# Substitutions in a minibinder against a DUF7698 domain-containing protein

The surface that this binder covers on its target, a DUF7698 domain-containing protein, spans a helix, neighbouring strands and nearby loops. It mixes hydrophobic side chains with polar and charged ones, and with backbone groups open to hydrogen bonding.

Target sequence: MKNAIYEKLAQDWKEHRIPKGEWNPEVLWAYKNTYAKNEHLDFKDLVEEEKIPALVKELRRVGINEFTISSSWGDLVSRLAVWQAEGARICGITTVLYEGTGIEPTEEKHAALLMKI

Starting sequence of the 68-residue minibinder: NPEFSFNLSRRNYEKLSREAEEKVARGEAFTFEDSYRELRGLLSELTIEIIMGVIALRAVNKWLKENQ

The two are predicted to dock like this:
């Protein structure tokens, strides 16, 4: 979902301006690195459990109510329980694009859970 | 049983995983609502959601690895 606050923050960062105001590092990272190629922000399986509460609070603050979690494997069960404790629900399955290598780019699809808050 | 306990038998897990893989191979929509009926007597709704989410991730990633 497009967000004017994070669009400006990402642009400021690209132009080497100090971002102003309140922002969350995980949301900004996902906005910069995953949103250009996908319908949703994708947090992958990279957000540590202790950071999830602040991340969900930020998503609510800025009106982002849908996102994806892509994963290969790992300790995902415990993390999903933390996402659910913050009020996120697992509503479906989709795919997201990861960028290719850059020299011979083949965009690679990965499975992702569609999350709603 | 605690609501977050994963007390799912191996047979049930393998059956649901196979069904998920078959749905993916047929290009069918996969929603978690289709899977709740087999598990509702055993586990909480939130726990079922996690289990079916993990099963779906595995099935779709497996298909992508084999067909991408």
């Amino acid at each position: 979902m497009k967000n004017a606050i994070y669009e400006k923050l990402a642009q400021d960062w690209k132009e080497h301006r100090i971002p102003k105001g309140e922002w969350n590092p995980e949301v900004l990272w996902a906005y910069k690195n995953t949103y250009a190629k996908n319908e949703h922000l994708d947090f992958k399986d990279l957000v540590e459990e202790e950071k999830i509460p602040a991340l969900v609070k930020e998503l609510r603050r800025v009106g982002i109510n849908e996102f994806t979690i892509s994963s290969s494997w790992g300790d995902l069960v415990s993390r999903l329980a933390v996402w659910q404790a913050e009020g996120a629900r697992i509503c479906g399955i989709t795919t997201v694009l990861y960028e290719g290598t850059g020299i011979e780019p083949t965009e690679e699809k990965h499975a992702a859970l569609l999350m709603k808050i | 049983n605690p609501e977050f306990s994963f007390n799912l038998s191996r047979r049930n897990y393998e059956k649901l995983s196979r069904e998920a893989e078959e749905k993916v191979a047929r290009g069918e929509a996969f929603t978690f609502e289709d899977s709740y009926r087999e598990l509702r007597g055993l586990l909480s709704e939130l726990t079922i959601e996690i289990i079916m989410g993990v099963i779906a991730l595995r099935a779709v990633n497996k298909w992508l690895k084999e067909n991408q």

The binder meets this surface mainly through its fourth helix. Each candidate is made from, and compared with, the parent sequence, meaning the best design so far. Every structure and every effect on binding described here comes from computation, not experiment.

Candidate 1. The variant with Phe6Leu and Glu49Phe shows a large predicted loss in affinity. In the parent, binder Phe6 rests on target Val77, while Glu49 forms a salt bridge with target Arg89 and hydrogen bonds to Gln84 and the backbone of Ile90. A phenylalanine side chain can make none of these polar links, which may be why no reliable binding arrangement emerges.

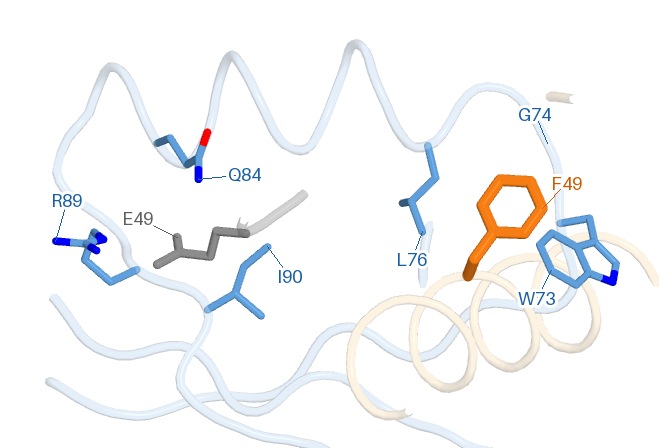
Glu49Phe, overlaid on the parent's pose, with the old side chain in gray, the new one in orange and target residues, including Gln84, Arg89 and Ile90, in blue. Each close-up shows one of several predicted models, with close polar atoms joined by dashes; the discussion ignores those that don't recur across predictions.

Candidate 2. The Lys65Arg variant's predicted affinity is about the same as the parent's. Both side chains are long and positively charged, and neither keeps up a contact with the target from this site on the fourth helix. The parent sequence retains lysine.

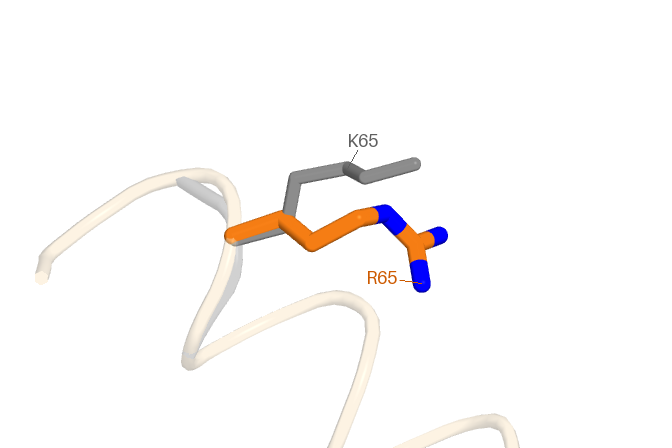
Lys65Arg, with no target residue near enough to be drawn.

Candidate 3. Together, Ala56Ile, Arg58Val and Leu64Tyr appear to impair modelled binding severely. In the parent, binder Ala56 sits against target Ile93, Arg58 against Trp73, and Leu64 against Lys109 and His110. The variant cannot be placed with confidence. Added bulk may crowd the interface, and beta-branched isoleucine and valine may strain the helix, but these effects cannot be separated.

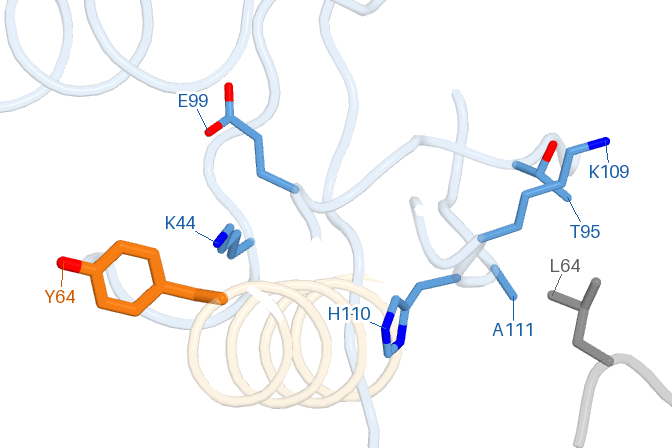
Leu64Tyr, overlaid on the parent's pose near target Lys109, His110 and Ala111.

Candidate 4. When introduced into this binder, Val54Asn, Arg58Trp and Gln68Glu greatly weaken predicted binding. Binder Val54 originally grazes target Trp73, Val77 and Leu80, Arg58 leans on Trp73, and Gln68 lies against Glu108 while hydrogen bonding to the Lys109 backbone. With no dependable model of the new complex, plausible causes include polar asparagine facing a hydrophobic patch, an oversized tryptophan, and repulsion between glutamates.

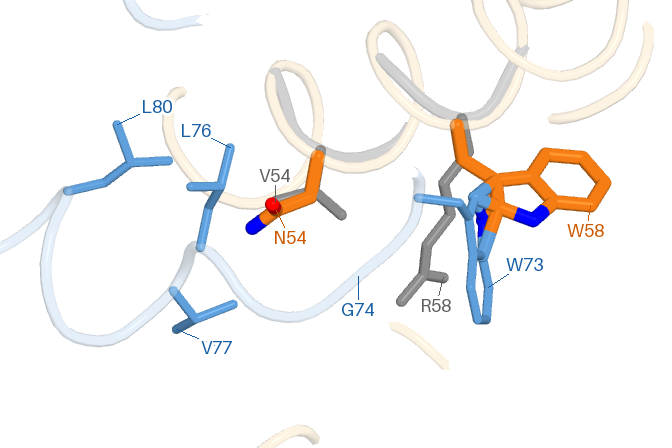
Val54Asn and Arg58Trp, with target Trp73, Val77 and Leu80.

Candidate 5. Pairing Phe6Leu with Glu49Leu gives a large computed loss in affinity, and no convincing bound structure. Binder position 49 again loses the carboxylate that engages target Gln84, Arg89 and Ile90. Leucine is smaller than the phenylalanine of candidate 1, so bulk alone is an unlikely explanation, although both candidates also alter the binder's contact with target Val77.

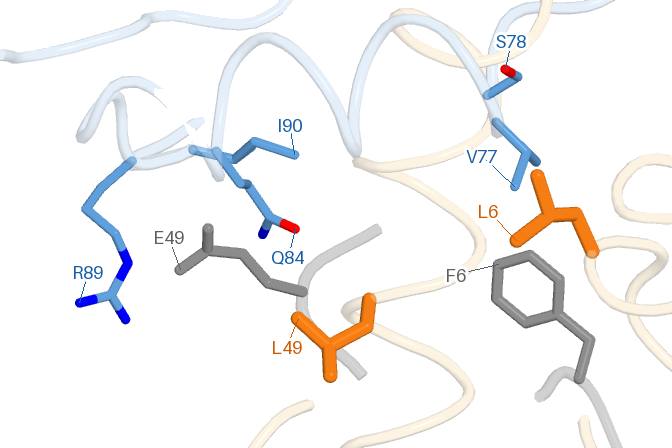
Glu49Leu and Phe6Leu, overlaid on the parent's pose with target Val77, Gln84, Arg89 and Ile90.

Candidate 6. With Glu49Gln, Ala56Met and Asn61Ile, predicted affinity falls sharply and the binder's placement becomes uncertain. Glutamine can still hydrogen bond but lacks the charge to pair with target Arg89. Methionine needs more room than alanine beside target Ile93, and isoleucine cannot reproduce the hydrogen bonds from binder Asn61 to the target backbone at Ser71 and Ala111. Any of these could contribute.

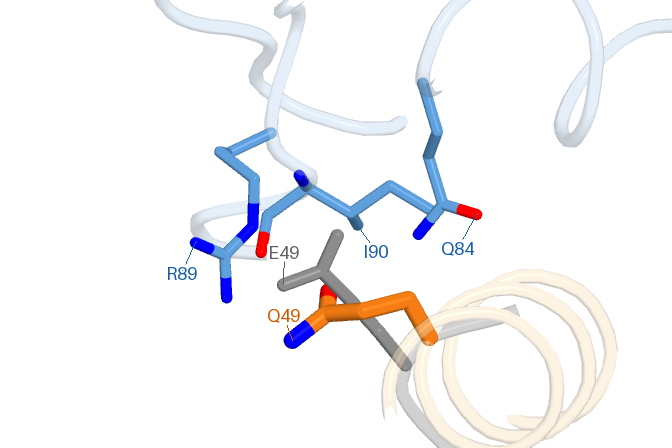
Glu49Gln, overlaid on the parent's pose beside target Gln84, Arg89 and Ile90.

Candidate 7. Phe6Leu alone appears to have little effect on predicted binding. The leucine does not hold the ring's contact with target Val77, but binder Glu3 now lies against that residue. This points to the substitutions at position 49 as the likely source of the losses in candidates 1 and 5. The starting design remains the parent sequence.

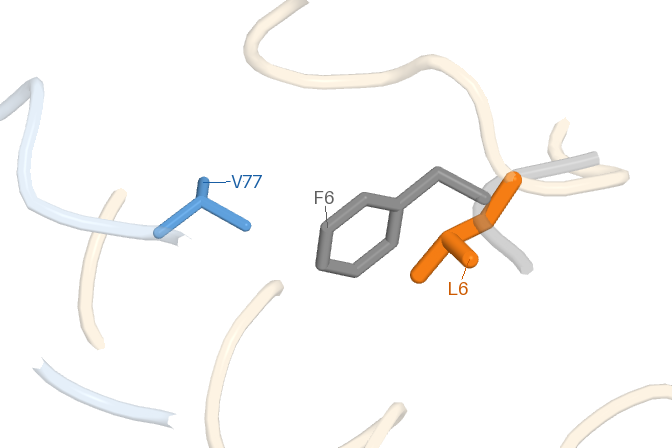
Phe6Leu, with target Val77.

Candidate 8. When introduced into the binder, Asn7Gly improves predicted binding. This loop position has no lasting contact with the target before or after, though elsewhere binder Glu45 gains a salt bridge to target Arg89. Glycine permits unusual backbone angles and might let the binder settle differently, but the local contacts do not explain the gain. Gly7 joins the parent sequence.

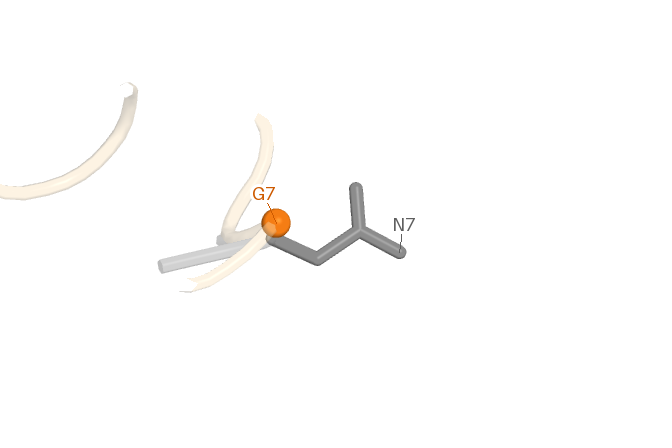
Asn7Gly, with no target residue close enough to show.

Candidate 9. The variant carrying Leu46Asp, Val60Thr and Trp63Tyr shows essentially no change in computed affinity. Binder Asp46 keeps the backbone hydrogen bond to target Gln84 and swaps leucine's packing against Arg89 for a salt bridge, while Glu45 loses its own bridge. Binder Thr60 touches target Ala111 but no longer Ile93, and position 63 stays out of contact. Gains and losses may cancel, and the parent is kept.

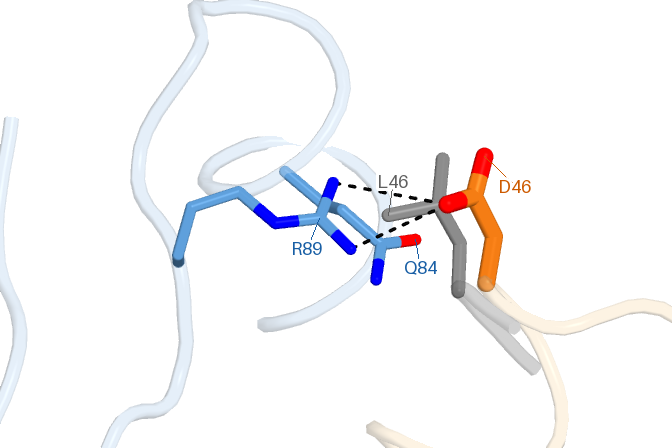
Leu46Asp, with target Gln84 and Arg89.

Candidate 10. With Phe32Leu and Ile50Asp, predicted affinity drops steeply, leaving no well-defined complex. In the parent, binder Phe32 meets target Ile90, and Ile50 nestles among Val77, Leu80, Ala81 and Gln84 on the target helix. Burying a charge on that largely nonpolar patch is probably costly, although the smaller side chain at position 32 may also matter.

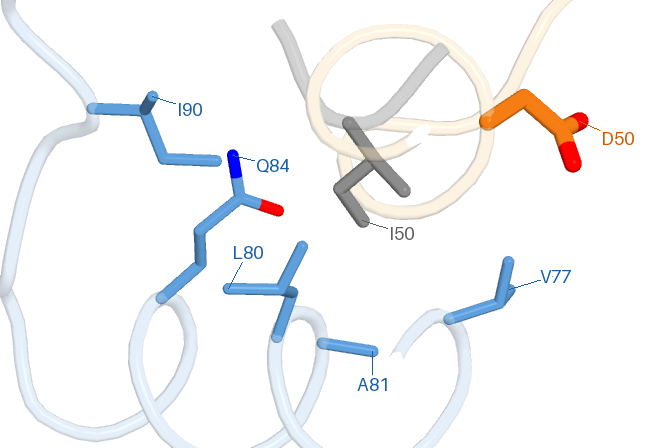
Ile50Asp, overlaid on the parent's pose among target Val77, Leu80, Ala81 and Gln84.

Candidate 11. Phe30Tyr with Asn61Ala appears to impair modelled binding. Binder Tyr30 reaches target Gly92 as well as Ile93, but Ala61 only brushes Ala111 and gives up asparagine's hydrogen bonds to the target backbone. Binder Leu64 gains contact with target Ala111, while Phe32, Glu45 and Leu57 lose their links to target Ile90, Arg89 and Ile93, respectively. The new packing seemingly fails to compensate.

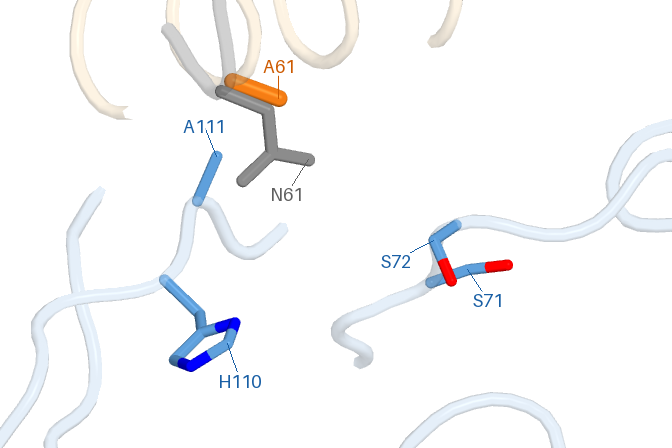
Asn61Ala, with target Ser71, Ser72, His110 and Ala111.

Candidate 12. Introduced together, Glu49Lys, Arg58Lys and Leu64Ser strongly impair predicted binding, and no trustworthy pose results. Binder Lys49 would bring a positive charge up to target Arg89, and Ser64 offers little to replace leucine's packing against target Lys109 and His110. Arg58Lys looks milder, since it preserves the charge of a residue that only skims target Trp73 in this parent.

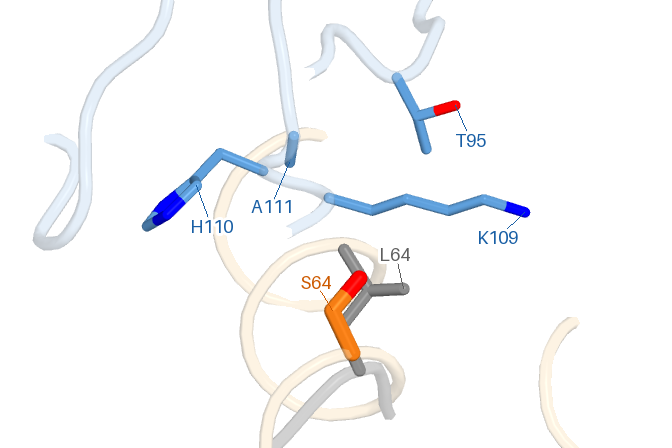
Leu64Ser, overlaid on the parent's pose near target Lys109, His110 and Ala111.

Candidate 13. Lys65Arg, now in the parent containing Gly7, again gives no appreciable change in predicted affinity. The lysine's faint touch on target Trp73 disappears, as does the contact of binder Phe32 with target Ile90. Neither seems essential here, and the substitution is not carried forward.

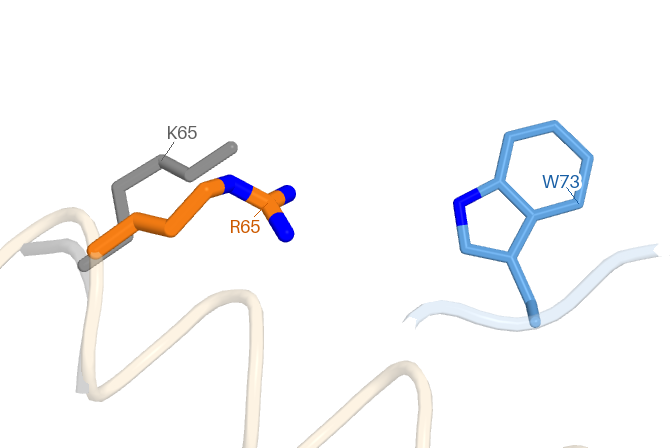
Lys65Arg, with target Trp73.

Candidate 14. With Phe30Met, Phe32Lys and Leu57Trp, computed affinity decreases greatly. In the parent, binder Leu57 fits among target Ile93, Ala111, Ala112 and Leu113, while Phe30 and Phe32 cover target Ile93 and Ile90. The variant has no reliable bound model. Tryptophan may be too large for the leucine's niche, and lysine is a poor match for a hydrophobic partner, but no single cause is isolated.

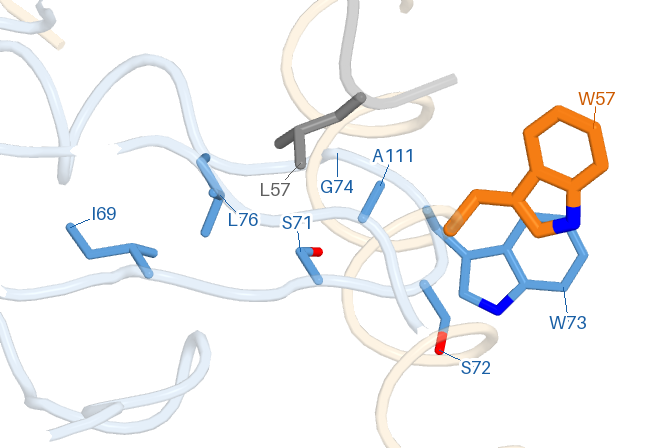
Leu57Trp, overlaid on the parent's pose with target Ser71, Trp73, Leu76 and Ala111.

Candidate 15. Glu49Leu by itself appears to impair predicted binding severely. This one substitution is enough to leave the binder without a confident placement. Leucine offers packing but cannot pair with target Arg89 or hydrogen bond to Gln84 and the Ile90 backbone, so the glutamate's polar network probably anchors the interface. That reading fits every earlier replacement of Glu49.

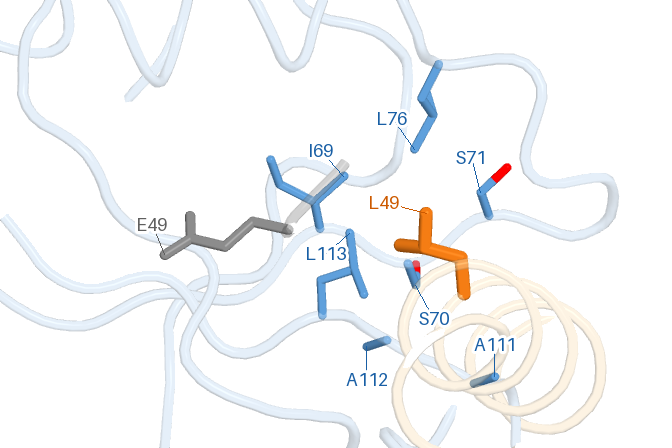
Glu49Leu, overlaid on the parent's pose, with target residues including Ser71, Leu76, Ala111 and Leu113.

Candidate 16. When introduced together, Gly53Leu and Asn61Tyr make predicted binding far weaker, with no clear docking arrangement. Binder Gly53 lies just within reach of target Leu113, where a leucine side chain might hold the helix away from the surface. Tyrosine is also unlikely to reproduce the hydrogen bonds of the shorter Asn61 to target Ser71 and Ala111.

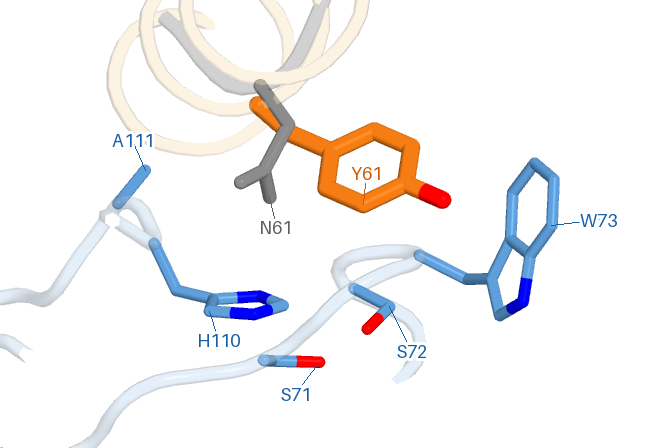
Asn61Tyr, overlaid on the parent's pose near target Ser71, Trp73 and Ala111.

Candidate 17. The variant with Glu3Leu and Phe6Leu shows a predicted gain in affinity. In the binder's first helix, Leu3 lightly touches target Val77, where the parent's Glu3 makes no steady contact, and Leu6 takes over phenylalanine's packing against the same valine. A more hydrophobic helix face plausibly suits this spot. Phe6Leu alone is neutral in an earlier parent, so Leu3 or the combination may be responsible. Both enter the parent sequence.

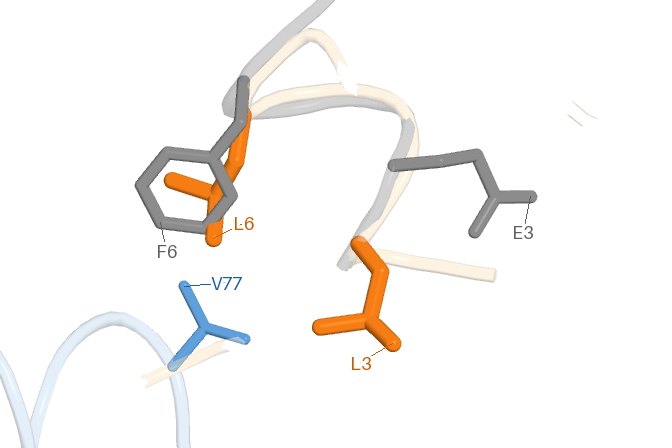
Phe6Leu and Glu3Leu, with target Val77.

Candidate 18. With Ser35Val, Leu46Asp and Val60Ala, predicted affinity increases. Binder Asp46 again forms a salt bridge with target Arg89, Ala60 keeps only a light touch on Ile93 and Ala111, and position 35 stays out of contact. Binder Met52 and Leu64 gain packing against target Ile90 and Ala111, respectively, while Phe32 leaves target Ile90 and Gly92, and Ile50 leaves Val77. The helix may be seating differently, but no single substitution can be credited, especially as Asp46 also occurs in the neutral candidate 9. All three are carried forward.

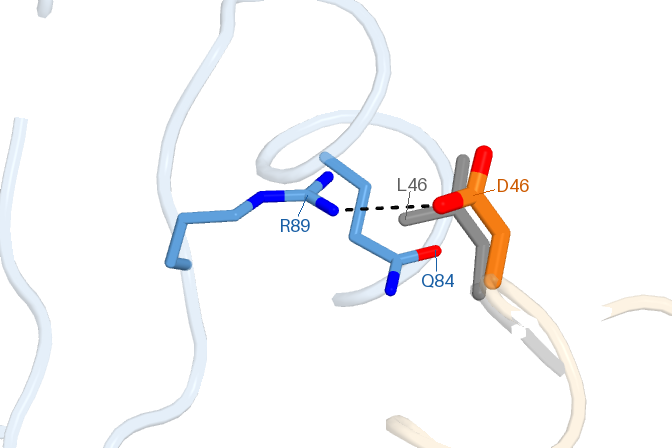
Leu46Asp, beside target Gln84 and Arg89.

Candidate 19. Arg58Tyr, Ala60Ile and Asn61Tyr together appear to impair computed binding. Binder Tyr58 still rests on target Trp73, and Ile60 restores fuller contact with Ile93 and Ala111. However, Tyr61 loses the hydrogen bond to the target's Ala111 backbone, and binder Leu57 parts from Ile93. Those losses may outweigh the added packing, and the parent sequence stands.

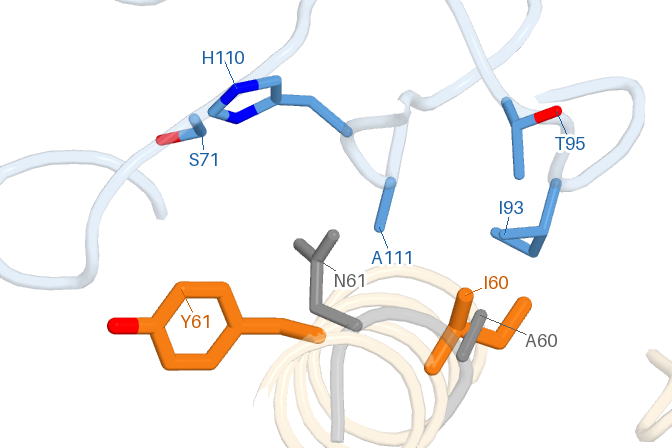
Ala60Ile and Asn61Tyr, with target Ser71, Ile93, His110 and Ala111.

The best design overall is candidate 18, which differs from the start by Glu3Leu, Phe6Leu, Asn7Gly, Ser35Val, Leu46Asp and Val60Ala. Its predicted binding is far better than the starting design's, and its interface is modelled with confidence.

Final sequence: NPLFSLGLSRRNYEKLSREAEEKVARGEAFTFEDVYRELRGLLSEDTIEIIMGVIALRAANKWLKENQ

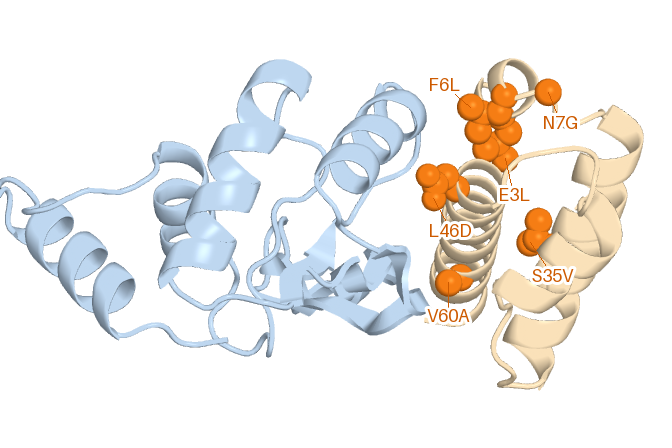
The whole final complex, with the target in pale blue, the binder in pale orange and the side chains that differ from the start as orange spheres.

For this target, the predictions favor a binder helix that sets hydrophobic side chains between polar anchors. The best-supported anchor is binder Glu49, facing target Gln84, Arg89 and the Ile90 backbone, with room for an additional salt bridge from Asp46. Further along, they favor asparagine at binder position 61, hydrogen bonded to the target backbone at Ala111. Every candidate replacing it fares worse, although each carries other substitutions too.

The favored packing places binder Ile50 on target Leu80 and Ala81, Leu57 among Ile93 and Ala111 to Leu113, and Leu64 against Lys109 and His110, with small residues at binder positions 53, 56 and 60. Outside this helix, the predictions favor leucines at positions 3 and 6, near target Val77, and glycine at loop position 7.

The clearest thing to avoid is removing the carboxylate at binder position 49. Less directly, since the evidence comes from combined substitutions, the predictions also argue against a charge at position 50, added bulk at 53, 56 or 57, and side chains at 61 that cannot hydrogen bond to the target's backbone.